Student: Which surface of the target does this minibinder cover?

Tutor: The target is Teichuronopeptide, from Clostridia. The binder's two helices start out along a long helix near the target's C-terminus, and the second also reaches the target's N-terminal region. All structures and outcomes here are computed, not measured.

Student: The target sequence is MRELTVYYCSKCGRYGFYQVSKNAICPVCKTPMTVFPMSYQNFMDMDYNMRDQLISDQIAGNVTPQTSVVQRLTEQSKTSNSRSAIAKLKARNEELEYENLDLHQKNAELEKTIDWMHDMIWDLTRKLHGNANE

The starting binder, our first incumbent or best design so far, is SELRFIYRSFRNFLRDFARVKRSAARSVAAAKKAGSSSRKISAIDIRSHAIFQRLAARLYNSLLRIRKRVDS

Backbone model:
Amino acid sequence: MRELTVYYCSKCGRYGFYQVSKNAICPVCKTPMTVFPMSYQNFMDMDYNMRDQLISDQIAGNVTPQTSVVQRLTEQSKTSNSRSAIAKLKARNEELEYENLDLHQKNAELEKTIDWMHDMIWDLTRKLHGNANE
Amino acid sequence: SELRFIYRSFRNFLRDFARVKRSAARSVAAAKKAGSSSRKISAIDIRSHAIFQRLAARLYNSLLRIRKRVDS
Repeated sequence: MRELTVYYCSKCGRYGFYQVSKNAICPVCKTPMTVFPMSYQNFMDMDYNMRDQLISDQIAGNVTPQTSVVQRLTEQSKTSNSRSAIAKLKARNEELEYENLDLHQKNAELEKTIDWMHDMIWDLTRKLHGNANE
Repeated sequence: SELRFIYRSFRNFLRDFARVKRSAARSVAAAKKAGSSSRKISAIDIRSHAIFQRLAARLYNSLLRIRKRVDS
């Protein structure tokens, strides 16, 4: 059973956790994911905002901030007198759909981690119990 | 006894996670009954997910440490 490794997609910033040493594929972009150089434990001890910041910094390379927050603030100042509450509602709806899909992926990853822990407990119990059937 | 302690912690984690999943499922059912047409609603909100993900990571790392000692 290998350690969990943090992977990220350099196109969309999604991250995932896998036991495999290779071939993680972004479920949205369908491109290979890259290993993020931080331990699984350290990454998980951070809140979501810090995780998103670190992934964004890694994608930007040396930090020209192209985060969605900066882009949204810039676009809001350009369209402060925009014609349409409809455009605002449409943008919010798209944001909510993205957040919902992201939560579904995060839930699926947690379920996978639970399965891997169950397997590891089973493997360890078998190793220790198999030597002394008691 | 370290594996036994971690296994107890894992069982407690599973119990708490199942309870939160049931509560979230009741909330989704109530929203659906009230006529909400949201396409896909996560069964577990992002705040609950972050807590359980953090706990799961700690349990996993603890298991990995035991594995390393057993294997060495």

In binder helix 2, H49 hydrogen-bonds to target Y48 and the K106 backbone, and lies against N107 and L110. Hypothetically, would H49A make binding worse or better?

Tutor: Worse, by prediction. The variant cannot be placed reliably, but alanine is probably too small to cover that patch.

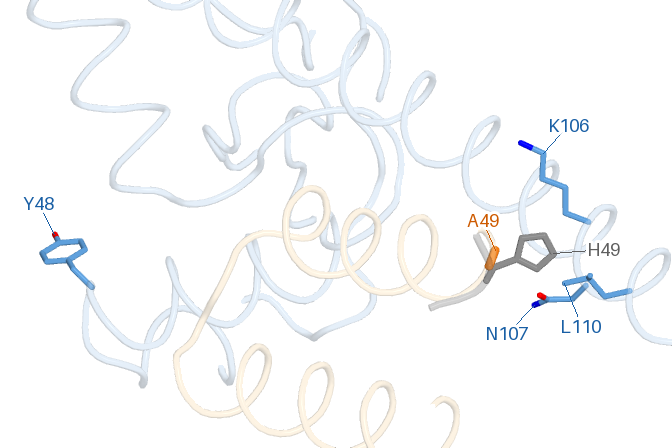
H49A, with the old side chain gray, the new one orange, and target Y48, K106, N107 and L110 blue. Dashes in these pictures mark polar contacts in a single prediction; the text counts only contacts that most of the models share.

Student: Binder F17 touches target L110, E111 and I114. Binder Y60 meets target R2, L4, Q19, M117 and M120, while binder N61 grazes target Q41. How do F17H, Y60L and N61T together alter recognition?

Tutor: Predicted recognition worsens, and no dependable pose emerges. Replacing two large aromatic side chains may cost packing, though the edits cannot be separated.

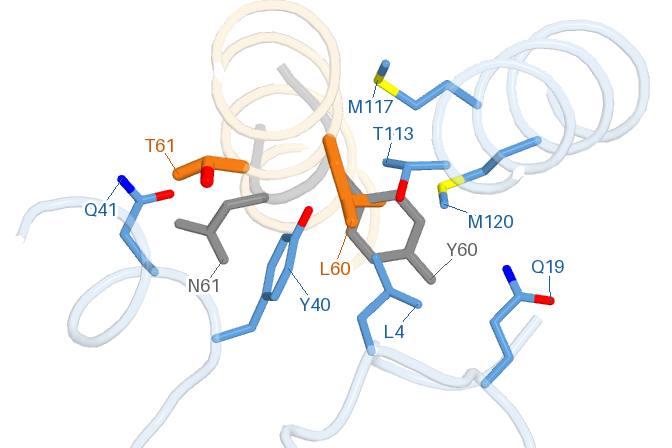
Y60L and N61T, overlaid on the earlier pose, near target L4, Q19, Q41, M117 and M120.

Student: Binder F10 rests on target I114, M117, H118 and I121. The binder's K40 backbone hydrogen-bonds to target N100, and binder L64 touches target E3. Is F10R with K40L and L64M affinity-enhancing, affinity-reducing or affinity-neutral?

Tutor: Affinity-reducing, as modelled, with the new contacts uncertain. Putting a charged arginine on a largely hydrophobic patch is a plausible cause, but the other edits may contribute.

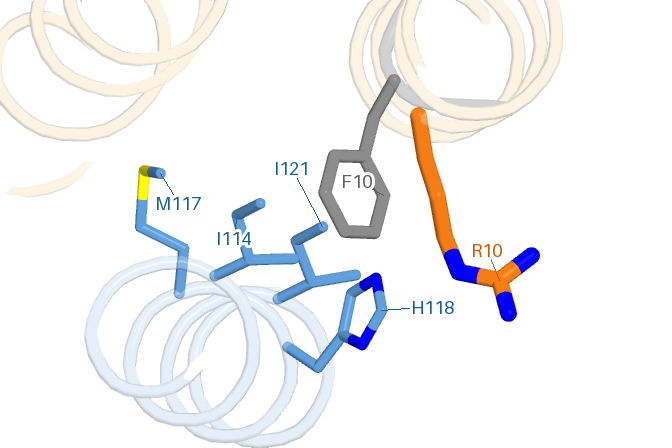
F10R beside target I114, M117, H118 and I121.

Student: Binder R67 lies against target M1 and L124, near the like charge of target K127. Is R67V bad news for binding?

Tutor: Yes, the prediction is bad news. No trustworthy pose shows why, but losing arginine's reach may outweigh any relief from repulsion.

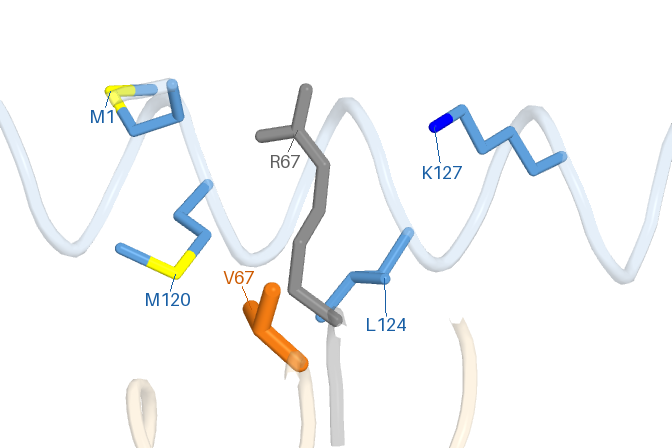
R67V, overlaid on the earlier pose, with target M1, M120, L124 and K127.

Student: In binder helix 1, K21 forms a salt bridge with target E111. Does the K21I variant hold on more tightly?

Tutor: Seemingly not; its predicted grip loosens. Its placement is unclear, though isoleucine's inability to pair with glutamate is a likely reason.

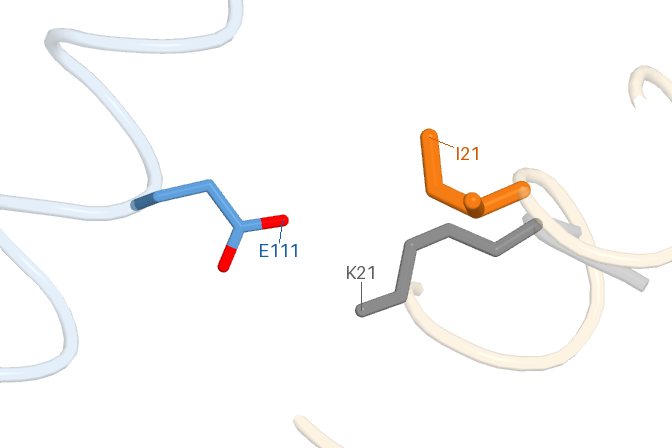
K21I, overlaid on the earlier pose, with target E111.

Student: Binder A50 touches target Y48, and binder F52 just brushes target L110. Would A50R with F52Q make binding worse or better?

Tutor: Better, by prediction, so this variant replaces the start as incumbent. Binder R50 forms a salt bridge with target D47 and hydrogen-bonds to the backbone of target M44, D45 and M46, despite target R51 nearby. Binder Q52 settles against target L110. The polar network may help, but neither edit is tested alone here.

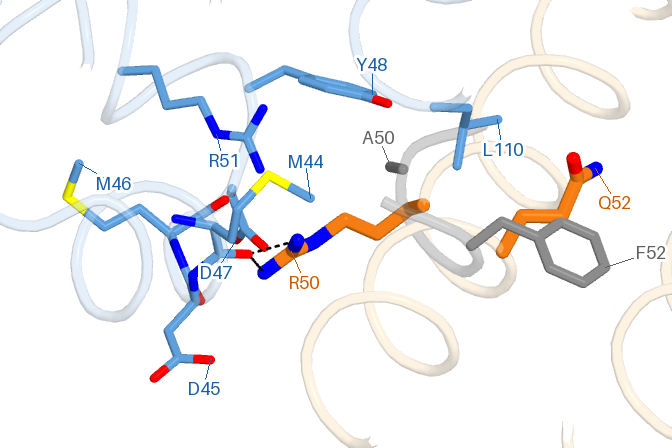
A50R and F52Q with target M44, D45, M46, D47, Y48, R51 and L110.

Student: Binder I46 touches target Y48. Binder R67 now lies on target M120 and L124 and pairs with D123, while binder D71 pairs with target K127. How do I46V, R67V and D71E alter recognition?

Tutor: Modelled recognition worsens sharply, leaving no reliable pose. R67V is a suspect, since it removes a charge and also fares badly alone, but its share is unknown.

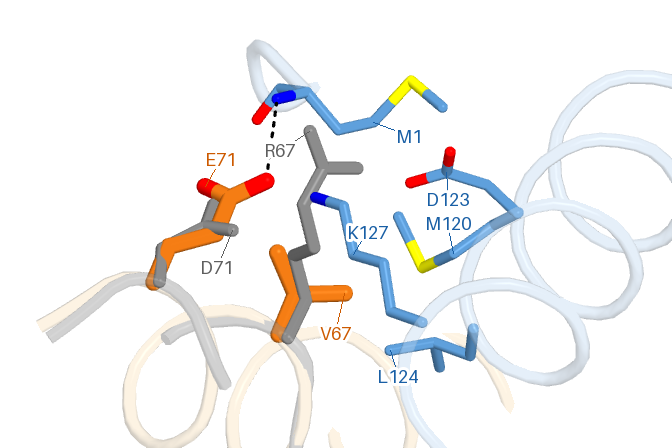
R67V and D71E with target M1, M120, D123, L124 and K127.

Student: Categorise the effect on affinity of D71G alone, at the binder's salt bridge to target K127.

Tutor: Affinity-reducing, as computed. The geometry is unresolved, but glycine gives up the charge and may also fray the helix end.

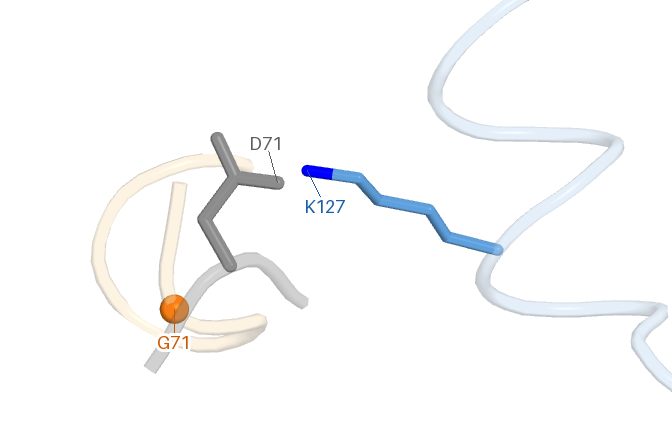
D71G beside target K127.

Student: Binder Y60 now contacts target L4, Y40, Q41 and W116, with a hydrogen bond to the L4 backbone. Is Y60K bad news?

Tutor: No, it is predicted good news, and joins the incumbent. Binder K60 lies along target W116 and M117, where its hydrocarbon stem plausibly suits the nonpolar surface. The binder also shifts, losing contacts with target Y48 and M44 while binder D16 reaches target M38 and S39, so the benefit may not be local.

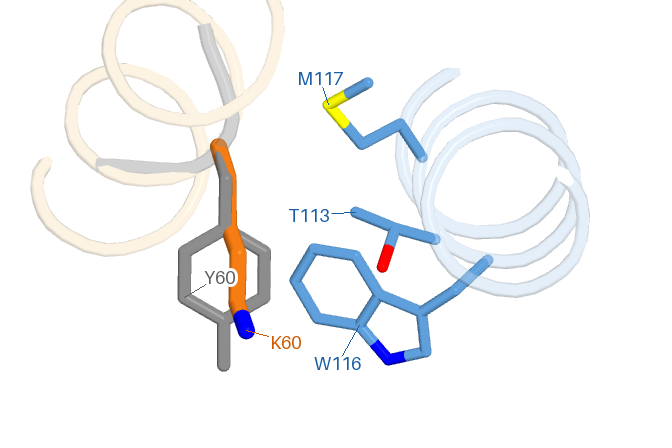
Y60K with target T113, W116 and M117, the old binder overlaid on the new pose.

Student: Binder Y7 touches target I121 and hydrogen-bonds to T125, while binder S27 skims target D57 and A60. Does the variant with Y7H and S27K hold on more tightly?

Tutor: Seemingly not; its modelled grip stays similar, and the incumbent stands. Binder H7 only grazes target I121 and T125, and binder K27 finds no lasting partner. The tyrosine's hydrogen bond appears dispensable.

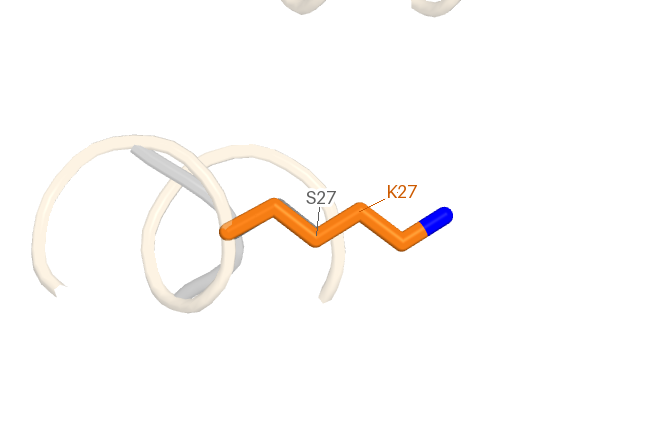
S27K, the old binder overlaid on the new pose, with no target residue close enough to draw.

Student: The binder's D45 scarcely reaches target L103. Hypothetically, would D45P make binding worse or better?

Tutor: Better in the prediction, and it is carried forward. Binder P45 also scarcely reaches target L103, so that contact explains little. Binder S38 gains hydrogen bonds to target R92; perhaps proline adjusts the early part of helix 2.

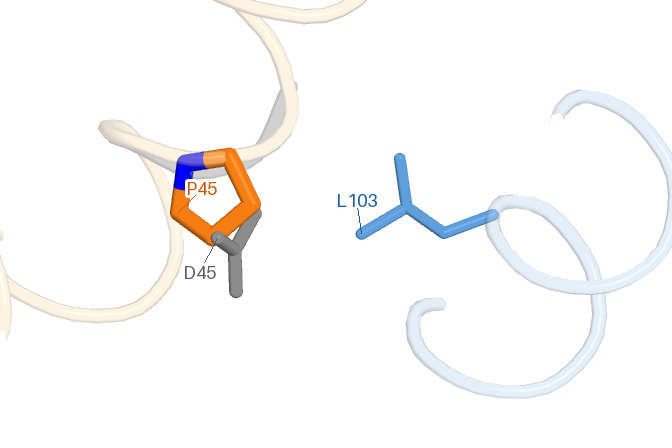
D45P beside target L103.

Student: Binder E2 brushes target L128, binder H49 contacts target K106 and L110, and binder L59 touches target M117. How do E2L, H49V and L59M alter recognition?

Tutor: Predicted recognition improves, and all three enter the incumbent. In a shifted pose, binder L2 sits against target L128, binder V49 against target L103 and K106, and binder M59 against target M117. Better hydrophobic matching probably helps, with valine offering bulk that alanine lacks, but no single edit earns the credit.

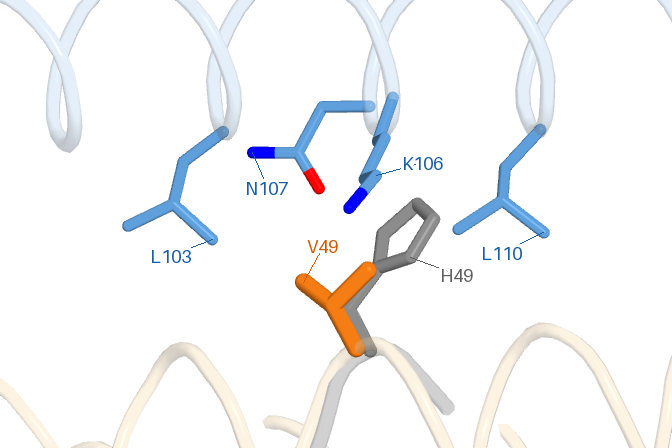
H49V with target L103, K106, N107 and L110.

Student: Binder R50 now has no persistent target contact. Categorise R50A: does it enhance affinity, reduce it or neither?

Tutor: It is computed to be affinity-neutral, so the incumbent keeps R50. Alanine has no steady partner either. Whatever arginine offers in the earlier pose seems unnecessary in this one.

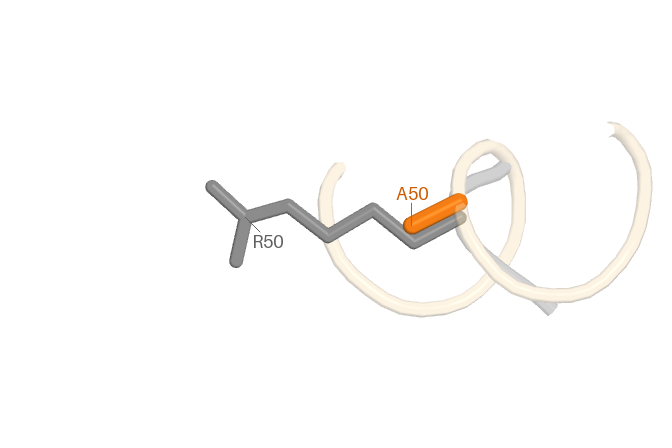
R50A, with no target residue close enough to draw.

Student: Binder S38 hydrogen-bonds to target R92 through both backbone and side chain. Is S38W bad news?

Tutor: Yes, very bad news for predicted binding. Binder W38 leans on target L96, the pose moves, and binder S42 also loses its bond to target R92. The bulky ring probably disrupts a polar anchor that small serines suit.

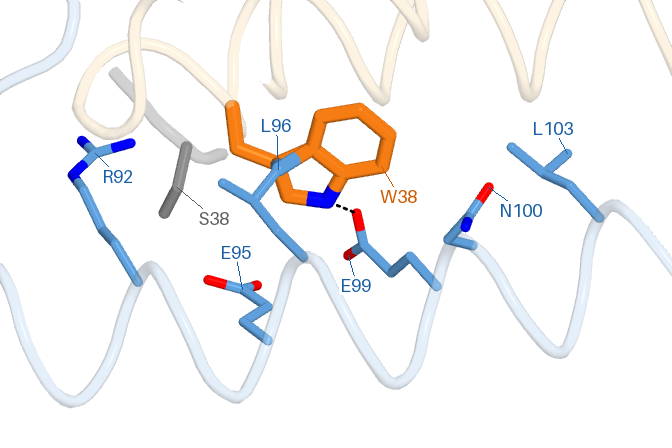
S38W with target R92, E95, L96 and E99, the old binder overlaid on the new pose.

Student: Binder R39 forms a salt bridge with target E95, close to positively charged target R92. Does the R39K variant hold on more tightly?

Tutor: Seemingly not; its expected grip is similar, and R39 stays. Binder K39 merely grazes target R92. Losing both an attraction and a repulsion may roughly cancel out.

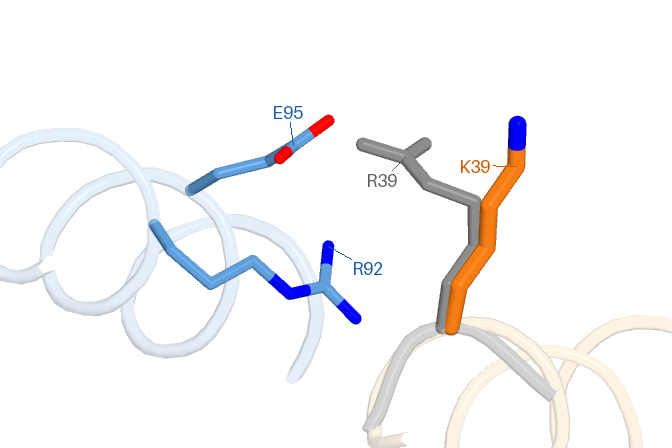
R39K with target R92 and E95.

Student: Binder M59 rests on target M117. Would M59V make binding worse or better?

Tutor: Far worse, as modelled, with no convincing pose. Leucine and methionine both reach target M117, whereas valine may be too short, and its branching is less favorable in a helix.

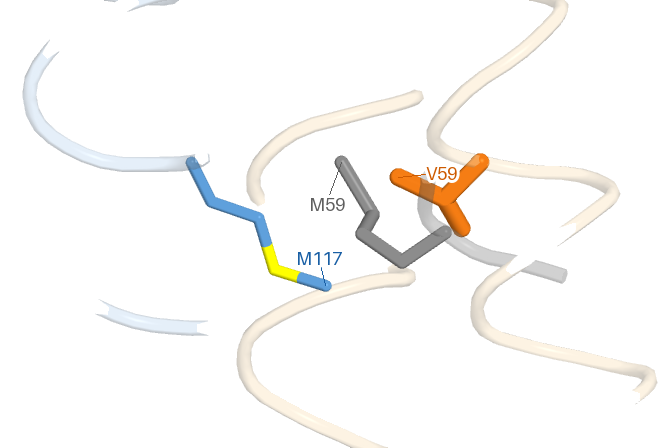
M59V, overlaid on the earlier pose, with target M117.

Student: Binder Y7 still contacts target I121 and T125, binder F17 covers target L110 and I114, and binder S27 has no stable partner. How do Y7H, F17M and S27K alter recognition?

Tutor: Predicted recognition is essentially unchanged, so none is kept. Binder H7 and M17 only brush those same partners, and binder K27 stays free. Both original rings seem replaceable in this combination.

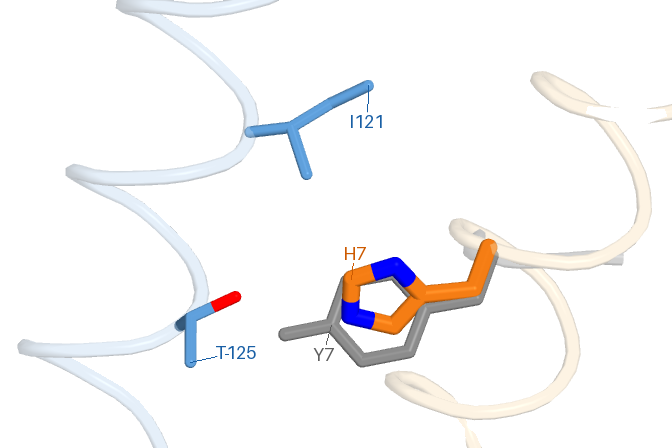
Y7H with target I121 and T125.

Student: Binder F13 nestles against target I114 and M117. Which affinity category does F13W fall into?

Tutor: Strongly affinity-reducing, by prediction. The variant has no secure placement, but the larger ring probably overfills a space that suits phenylalanine.

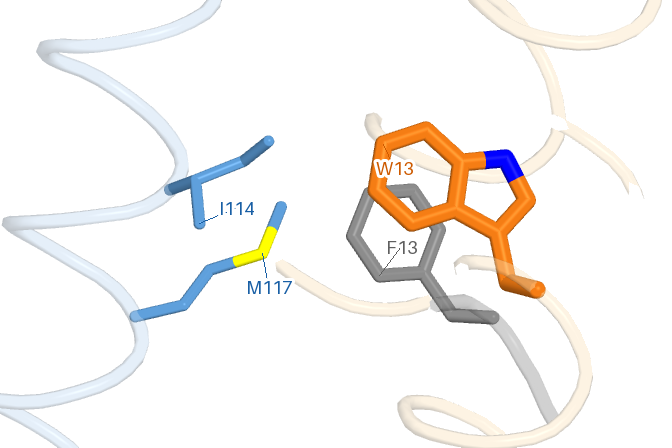
F13W, overlaid on the earlier pose, with target I114 and M117.

Student: Binder L3 touches target T125, L128 and H129, and binder F10 touches target M117, H118 and I121. Is the trial of L3Y with F10V bad news?

Tutor: Yes, binding is predicted to suffer. Binder Y3 retains only target H129, and binder V10 only target I121. The pose shifts, and binder I6 and Y7 lose their hold on target I121. Helix 1 probably fits less snugly, through either edit or both.

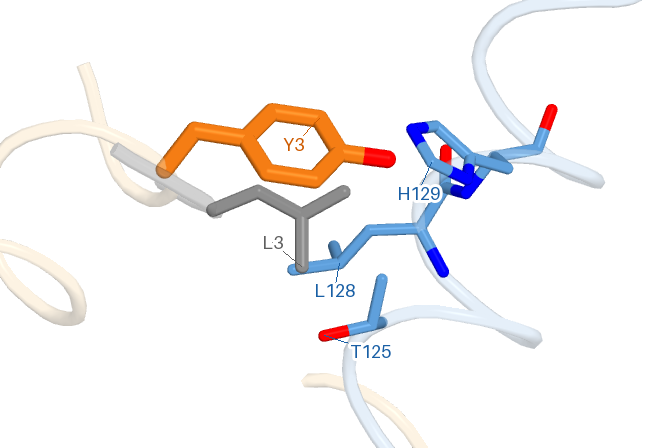
L3Y with target T125, L128 and H129, the old binder overlaid on the new pose.

Student: Which design is best overall?

Tutor: The incumbent carrying E2L, D45P, H49V, A50R, F52Q, L59M and Y60K. It is predicted to bind far better than the start, with a confidently modelled interface. Its sequence is SLLRFIYRSFRNFLRDFARVKRSAARSVAAAKKAGSSSRKISAIPIRSVRIQQRLAARMKNSLLRIRKRVDS

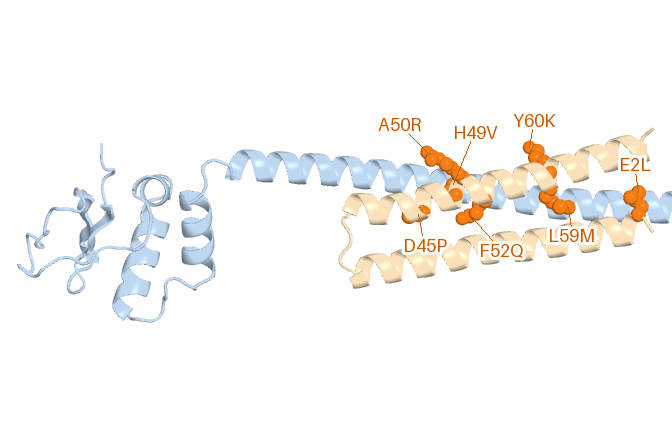
The final complex, with the target pale blue, the binder pale orange and side chains that differ from the start as orange spheres.

Student: What does this target want from a binder?

Tutor: The predictions favor a hydrophobic face along the target helix from L103 to L128, with polar anchors at either end. In the middle, binder F10, F13, M59 and L63 surround target M117, and the long stem of binder K60 lies on target W116. Compact binder residues P45, I46 and V49 cover target L103, while binder L2, L3 and V70 gather around target L128. For anchors, they favor small hydrogen-bonding residues at binder positions 38 and 42, facing target R92, and an acidic residue at binder position 71, facing target K127.

They disfavor tryptophan at binder positions 13 and 38, valine at 59 and glycine at 71, along with H49A, R67V and K21I in the starting design. Both variants replacing binder F10 also fare worse, though each carries other edits. Binder positions 7, 17, 27, 39 and 50 appear to tolerate some change, making them the likelier places for variation.